Mutations at the interface between a nanobody and a bacterial lipoyl-binding domain

The surface covered by the nanobody was a patch of short strands and loops, rich in acidic residues, on the lipoyl-binding domain of the lipoamide acyltransferase from the Bacillus subtilis branched-chain alpha-keto acid dehydrogenase complex. All structures and binding effects described here were computed, and experiments might show something different.

Target sequence: IEQMTMPQLGESVTEGTISKWLVAPGDKVNKYDPIAEVMTDKVNAEVPSSFTGTITELVGEEGQTLQVGEMICKIE

Starting nanobody: EVQLVESGGGLVQPGGSLRLSCAASDYTSSISNEGWYRQAPGKGREFVAAIIYNGRTAYADSVKGRFTISRDNSKNTVYLQMNSLRAEDTAVYYCAAWERGPRSYAYWGQGTQVTVSS

Co-folded model of the target and the binder:
Amino acid sequence: IEQMTMPQLGESVTEGTISKWLVAPGDKVNKYDPIAEVMTDKVNAEVPSSFTGTITELVGEEGQTLQVGEMICKIE
Amino acid sequence: EVQLVESGGGLVQPGGSLRLSCAASDYTSSISNEGWYRQAPGKGREFVAAIIYNGRTAYADSVKGRFTISRDNSKNTVYLQMNSLRAEDTAVYYCAAWERGPRSYAYWGQGTQVTVSS
């Protein structure tokens, strides 16, 4: 089981708000597939998967703001 | 500690409008965003809308174009303008304020009932 975290979405961006999950537990994804839409104070961005595998848990909630580096989901 | 109180819920006919308010006490700069969530009977809580500190907004697909979140900083109050209401919008609506930090968590209001019925 691997953890995926809120990535650095811009040079000075320190946090992001999950605006939409694009995946659900049980979904298979390839590395770089978009898994969430995130809103920051500067831009909106899609978060790519860091791994190929199956999503096991969504930790962050839609509407939740998380710091860069905080866990947002788990994949195996 | 932030305390949130929702108001403005009620009974409204389909196609009608309501404006919800969420008044915050002890509001601090540690709050990263505020949002609205809703829970229909027998269902889980669902994201509706969010507004971050600089005024940028996000919406659930089910409400885009019908609902508008806004904030009046002079009153520490967040609003949800709900237009073109439908029966499926019936729920208890909760406001939430998310605290910035390594263990992000939300403060929740007690909720206000919205019922859309003819």
């Amino acid at each position: 089981i691997e953890q995926m975290t809120m990535p650095q979405l811009g040079e000075s961006v320190t946090e992001g708000t999950i605006s939409k999950w694009l995946v659900a537990p049980g979904d298979k994804v390839n590395k770089y597939d978009p898994i969430a839409e995130v809103m920051t104070d500067k831009v909106n961005a899609e978060v790519p998967s860091s791994f190929t595998g199956t999503i096991t848990e969504l930790v962050g909630e839609e509407g939740q703001t998380l710091q860069v580096g905080e866990m947002i989901c788990k994949i195996e | 500690e932030v305390q949130l109180v929702e108001s403005g819920g009620g009974l409204v006919q389909p196609g009608g409008s309501l404006r919800l308010s969420c008044a915050a006490s002890d509001y601090t700069s540690s709050i990263s965003n505020e949002g609205w969530y809703r829970q229909a009977p027998g269902k889980g809580r669902e994201f509706v809308a969010a507004i971050i500190y600089n005024g940028r907004t996000a919406y659930a697909d089910s409400v885009k174009g019908r609902f508008t979140i806004s904030r009046d900083n002079s009153k520490n109050t967040v609003y949800l303008q709900m237009n073109s209401l439908r029966a499926e919008d019936t729920a208890v609506y909760y406001c939430a304020a998310w605290e910035r930090g390594p263990r992000s968590y939300a403060y929740w209001g007690q909720g206000t009932q919205v019922t859309v019925s003819s």

Residues were numbered sequentially along each chain, not by an antibody scheme. Every mutation was in the nanobody, and each mutant was made from, and compared with, the best design so far.

The first mutation, R100→S, replaced a CDR3 arginine that lay against target E15 and formed a salt bridge with it. Predicted affinity fell sharply. Serine only grazed target E15 and Q67, and was probably too short to engage the glutamate.

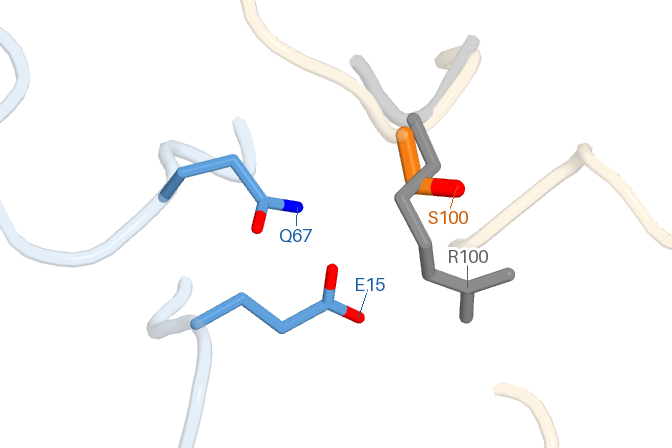
R100→S near target E15 and Q67, with the old side chain in gray, the new one in orange and target residues in blue. In every panel, a dashed line is a polar contact in that particular model; only those that persist from model to model count as bonds in the text.

N33→H/R103→H changed a CDR1 asparagine that hydrogen-bonded to target T65 and the G63 backbone, and a CDR3 arginine that brushed target E70. The pair was predicted to be very damaging. The nanobody could no longer be placed reliably on the target, and neither mutation could be singled out.

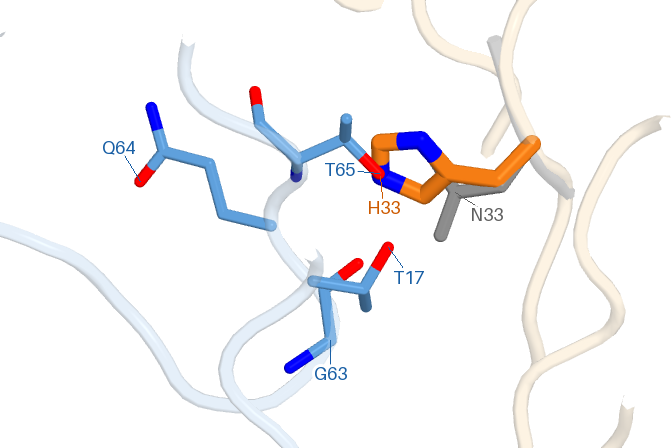
N33→H overlaid on the earlier design's pose, beside target T17, G63, Q64 and T65.

N33→A removed the amide that bonded to target G63 and T65, with no other change. It was expected to reduce affinity greatly. No dependable binding arrangement emerged, suggesting that these hydrogen bonds helped to locate the nanobody.

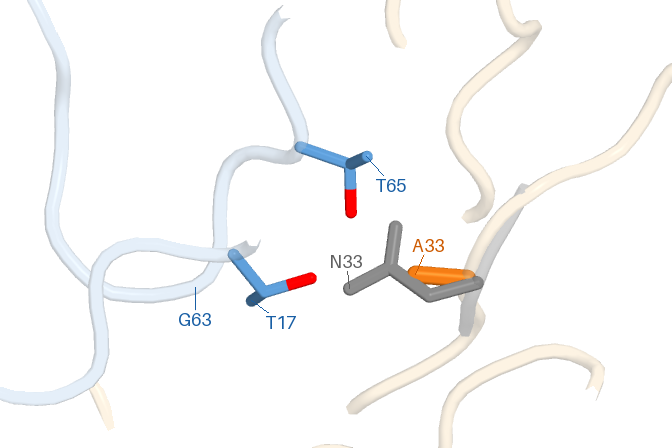
N33→A overlaid on the earlier design's pose, with target T17, G63 and T65.

Y53→W/R103→L exchanged a CDR2 tyrosine that rested on and hydrogen-bonded to target D41, along with the arginine near target E70. The predicted loss of affinity was large, and the position of the nanobody became uncertain. Tryptophan's bulk and lack of a hydroxyl may have suited D41 poorly, although the leucine could have contributed.

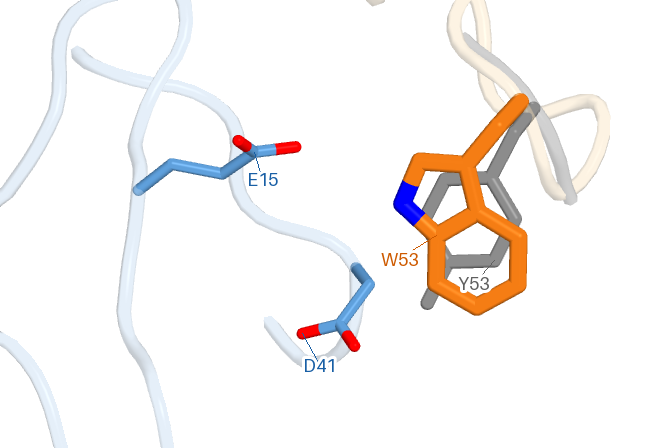
Y53→W beside target E15 and D41.

R56→S shortened a CDR2 arginine that lay across target M39, D41 and V43 and hydrogen-bonded to N44 and the backbones of T40 and V43. This was predicted to diminish binding severely, and it yielded no trustworthy complex. Serine presumably could replace neither the long stem nor the guanidinium group, which can donate hydrogen bonds in several directions.

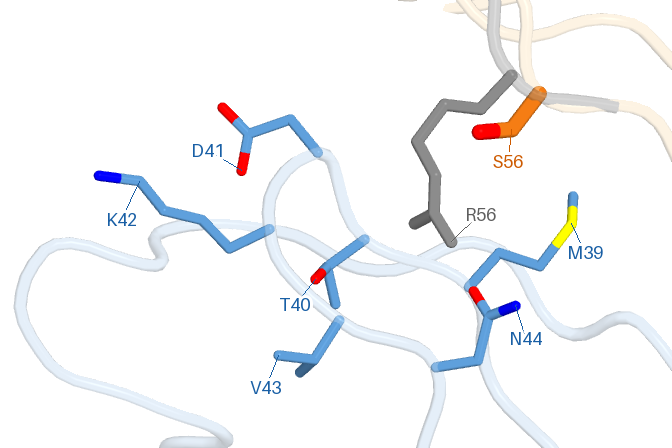
R56→S with the target stretch from M39 to N44.

In I52→Y/W98→D, the original CDR2 isoleucine touched target D41, while the CDR3 tryptophan covered target G63 and Q64 and bonded to the G63 backbone. The combination was predicted to be highly harmful. With no reliable placement to inspect, crowding by tyrosine, loss of the indole and a new negative charge near an acidic surface all remained possible causes.

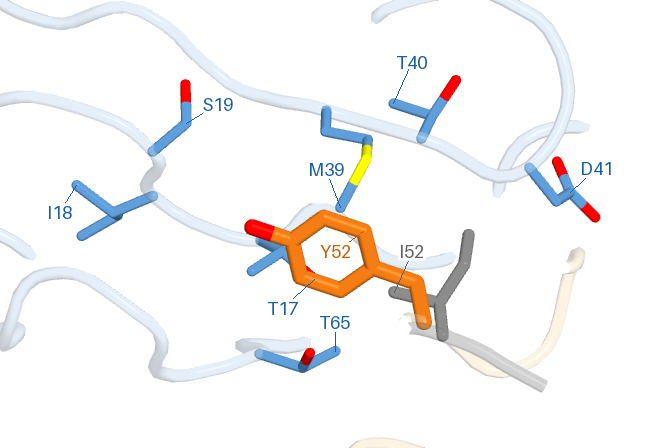
I52→Y overlaid on the earlier design's pose, near target T17, M39 and D41.

Y53→F/N54→H altered neighbouring CDR2 residues that both contacted and hydrogen-bonded to target D41, the asparagine through the target's backbone. Predicted affinity fell. Phenylalanine lay against target E15, T40 and D41, but histidine scarcely reached D41, and binder W98 lost its bond to target G63. The wider ring contact apparently did not make up for the missing hydrogen bonds.

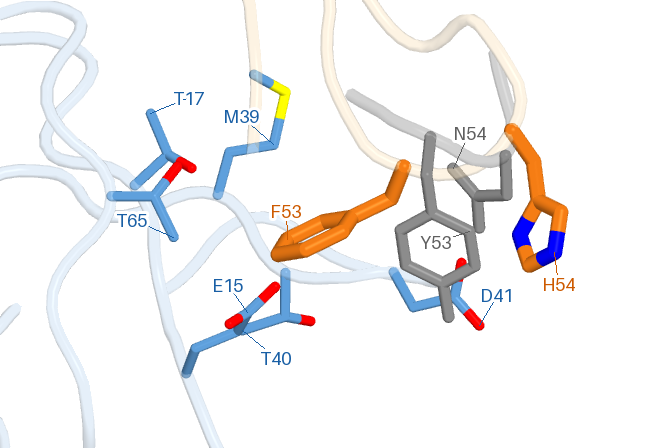
Y53→F/N54→H with target E15, T40, D41 and their neighbours.

R100→Y put an aromatic residue in place of the arginine paired with target E15. It was predicted to be tolerated, with essentially unchanged binding, and was not kept. Tyrosine hydrogen-bonded to E15 and lay against both it and target Q67, while contacts elsewhere shifted. Set beside the serine result, this suggested that reaching E15 mattered more than carrying a positive charge.

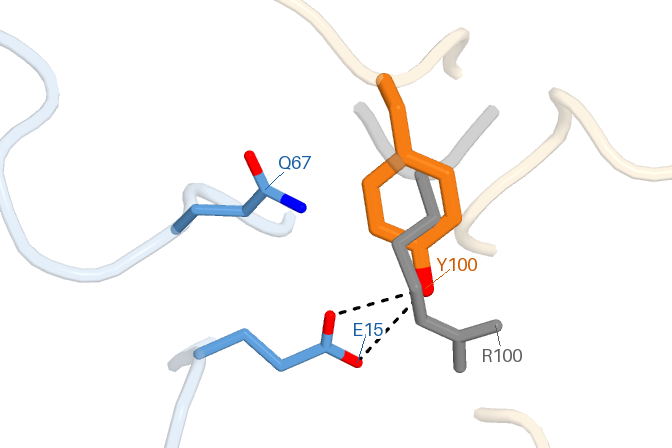
R100→Y beside target E15 and Q67.

N33→S/A106→D changed the asparagine bonded to target G63 and T65, together with a CDR3 alanine that had no lasting target contact. A steep drop in affinity was predicted, and the binding geometry was unresolved. Serine may have been too short to stand in for the amide, though the added negative charge could also have been responsible.

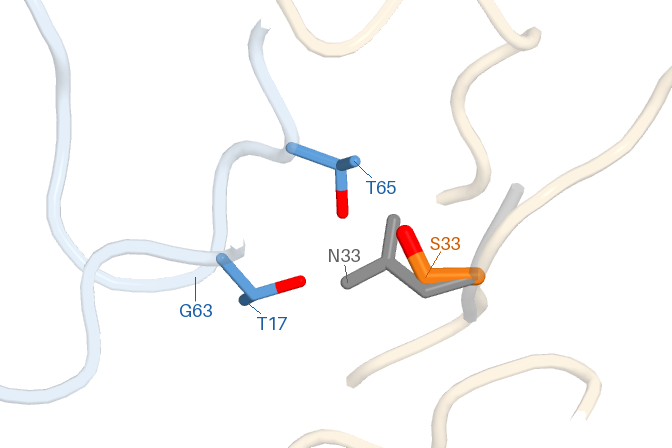
N33→S overlaid on the earlier design's pose, near target T17, G63 and T65.

G101→F/R103→K involved two CDR3 residues at the fringe of the interface: the glycine grazed target Q67 and E70, and the arginine only E70. The pair was predicted to boost binding, and this mutant replaced the starting sequence as the best design so far. F101 settled against Q67 and E70, K103 made no persistent contact, and binder S104 traded a hydrogen bond to the target T65 backbone for one to E70. The ring plausibly covered surface that glycine had left open, but neither mutation was made alone.

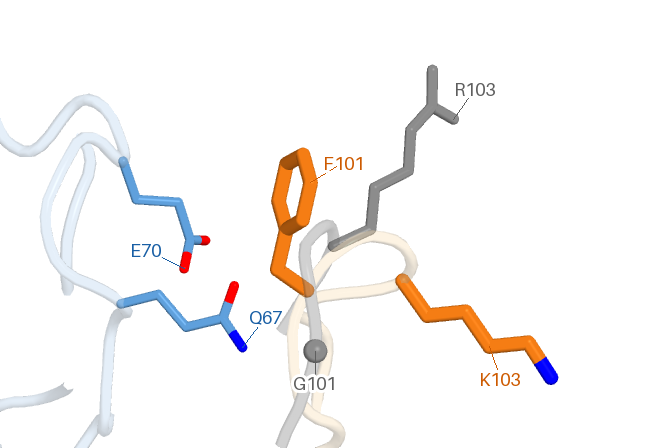
G101→F/R103→K with target Q67 and E70.

F101→L then swapped that ring, which rested on target Q67 and E70, for a branched aliphatic side chain. The change was expected to reduce affinity, so phenylalanine stayed. Leucine touched the same residues, leaving the difference unexplained by contacts; a broad, flat ring may simply have fitted better.

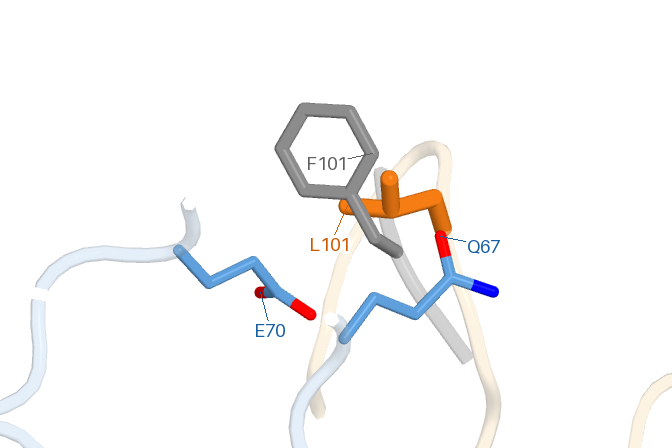
F101→L beside target Q67 and E70.

A50→T enlarged a CDR2 alanine that only just reached target G63. Predicted affinity rose, and T50 joined F101 and K103 in the best design so far. Threonine sat against G63, and binder W98 regained a hydrogen bond to the G63 backbone that had disappeared with G101→F/R103→K, although F101 loosened from target Q67. Because glycine has no side chain, it probably left room that a slightly larger binder residue could fill.

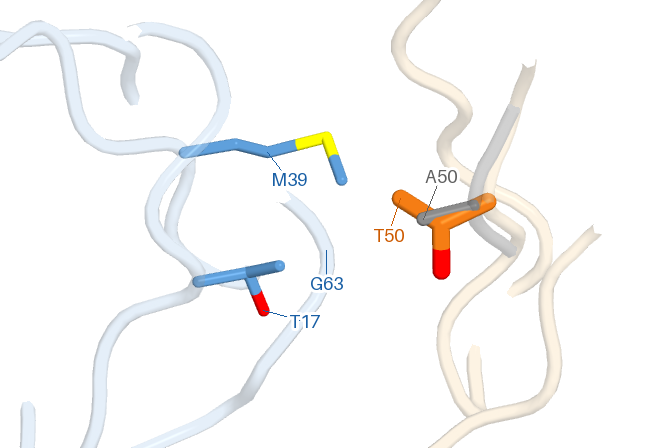
A50→T with target T17, M39 and G63.

N54→P/T57→L replaced the asparagine bonded to the target D41 backbone and a CDR2 threonine that skimmed target M39. Together they were predicted to be very harmful. Proline had no stable contact, leucine remained marginal at M39, and binder Y53 also lost its hydrogen bond to D41. Proline cannot donate a hydrogen bond and may have distorted the loop, though its effect was not isolated.

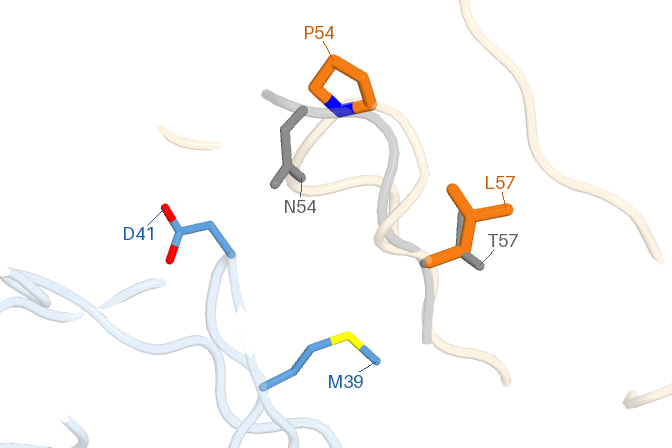
N54→P/T57→L near target M39 and D41.

R56→Y placed a ring where arginine had run along the target from M39 to N44. It was predicted to diminish binding greatly. Tyrosine kept only the contact with M39 and none of the hydrogen bonds. Taken with R56→S, this implied that the site needed arginine's reach and donor groups, for which bulk was no substitute.

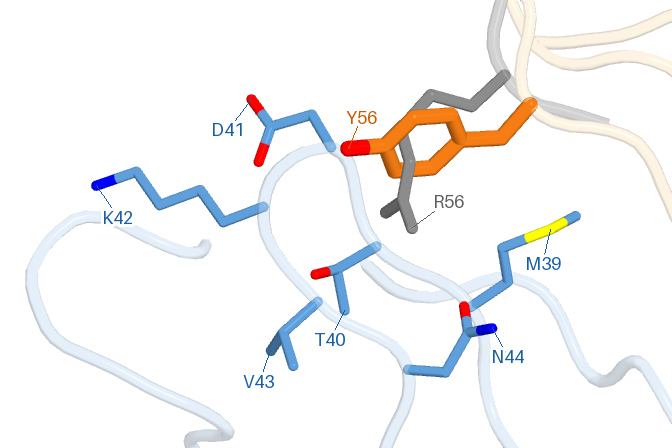
R56→Y alongside target residues M39 to N44.

S32→L/I52→Y enlarged a CDR1 serine lying against target T65 and the isoleucine that now touched both target M39 and D41. Predicted affinity fell steeply, and no convincing complex was obtained. Both mutants containing Y52 had behaved this way, consistent with limited room there, but each carried a second mutation.

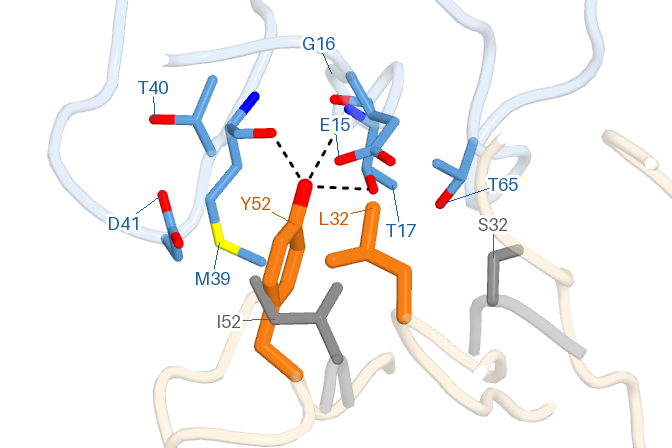
S32→L/I52→Y with target T17, M39, D41, T65 and nearby residues.

N33→I/R100→K changed the asparagine bonded to target G63 and T65 and the arginine bridged to target E15. This mutant was predicted to be severely damaging to binding and could not be positioned with confidence. Lysine preserved the charge, whereas the isoleucine side chain could not hydrogen-bond, so the earlier N33→A result made position 33 the likelier cause.

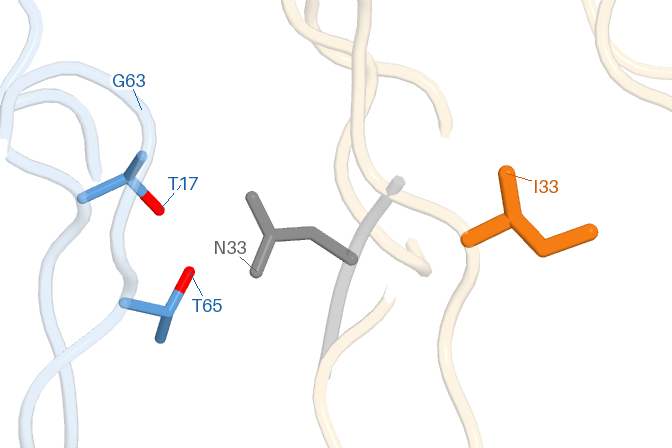
N33→I overlaid on the earlier design's pose, beside target T17, G63 and T65.

I52→T put a smaller, more polar residue in place of the isoleucine resting on target M39 and D41. It was expected to reduce affinity markedly. Threonine made only glancing contact with target T17 and M39, and binder R56 lost its bond to the target V43 backbone. Isoleucine's nonpolar bulk probably both filled this space and steadied the surrounding loop.

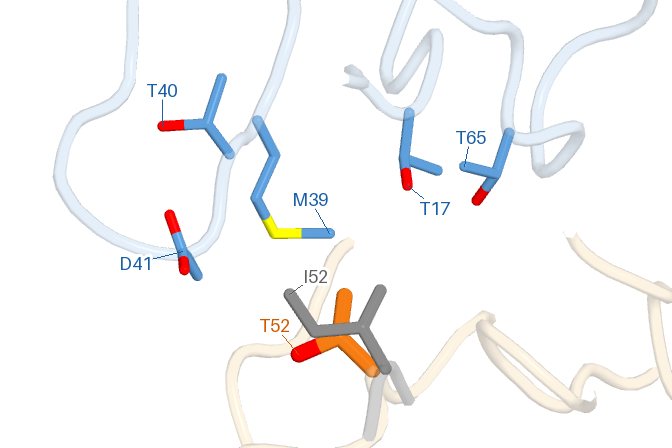
I52→T with target T17, M39, T40, D41 and T65.

The best design overall carried A50→T/G101→F/R103→K. It was predicted to bind far better than the starting nanobody, and its interface was modelled with confidence.

Final nanobody: EVQLVESGGGLVQPGGSLRLSCAASDYTSSISNEGWYRQAPGKGREFVATIIYNGRTAYADSVKGRFTISRDNSKNTVYLQMNSLRAEDTAVYYCAAWERFPKSYAYWGQGTQVTVSS

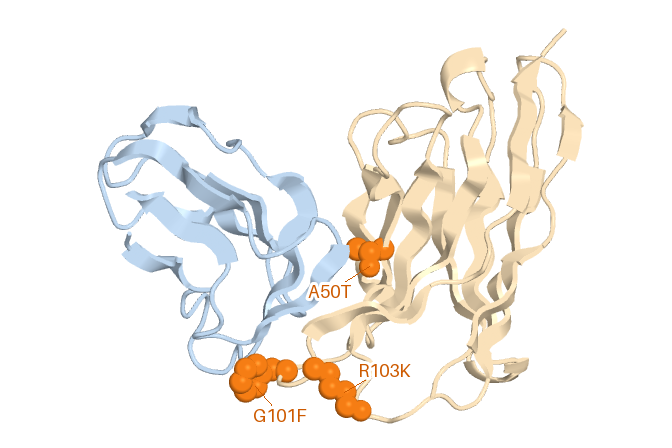
The final complex, with the target in pale blue, the nanobody in pale orange and the side chains that differ from the start as orange spheres.

The predictions favored a binder that held two target segments through hydrogen bonds, many of them to backbone. Along target M39 to N44, this meant arginine at binder position 56 and a nonpolar, isoleucine-sized residue at 52, with Y53 and N54 bonding to target D41, although those two were changed only in double mutants. Along target G63 to T65, it meant asparagine at 33 and threonine at 50, supported by the W98 ring. Binder framework residues Y37, F47 and D61 also made contacts but were never varied.

At the edge of the site, the predictions favored arginine or tyrosine at binder position 100, long enough to bond to target E15, and phenylalanine over leucine at 101, against target E70. They argued against shortening residues 52, 56 or 100, against giving up the hydrogen bonds at 33 or 56 and, less certainly, against tyrosine at 52 or proline at 54. The predicted gains came where the binder had only grazed the target, with the established polar side chains left in place.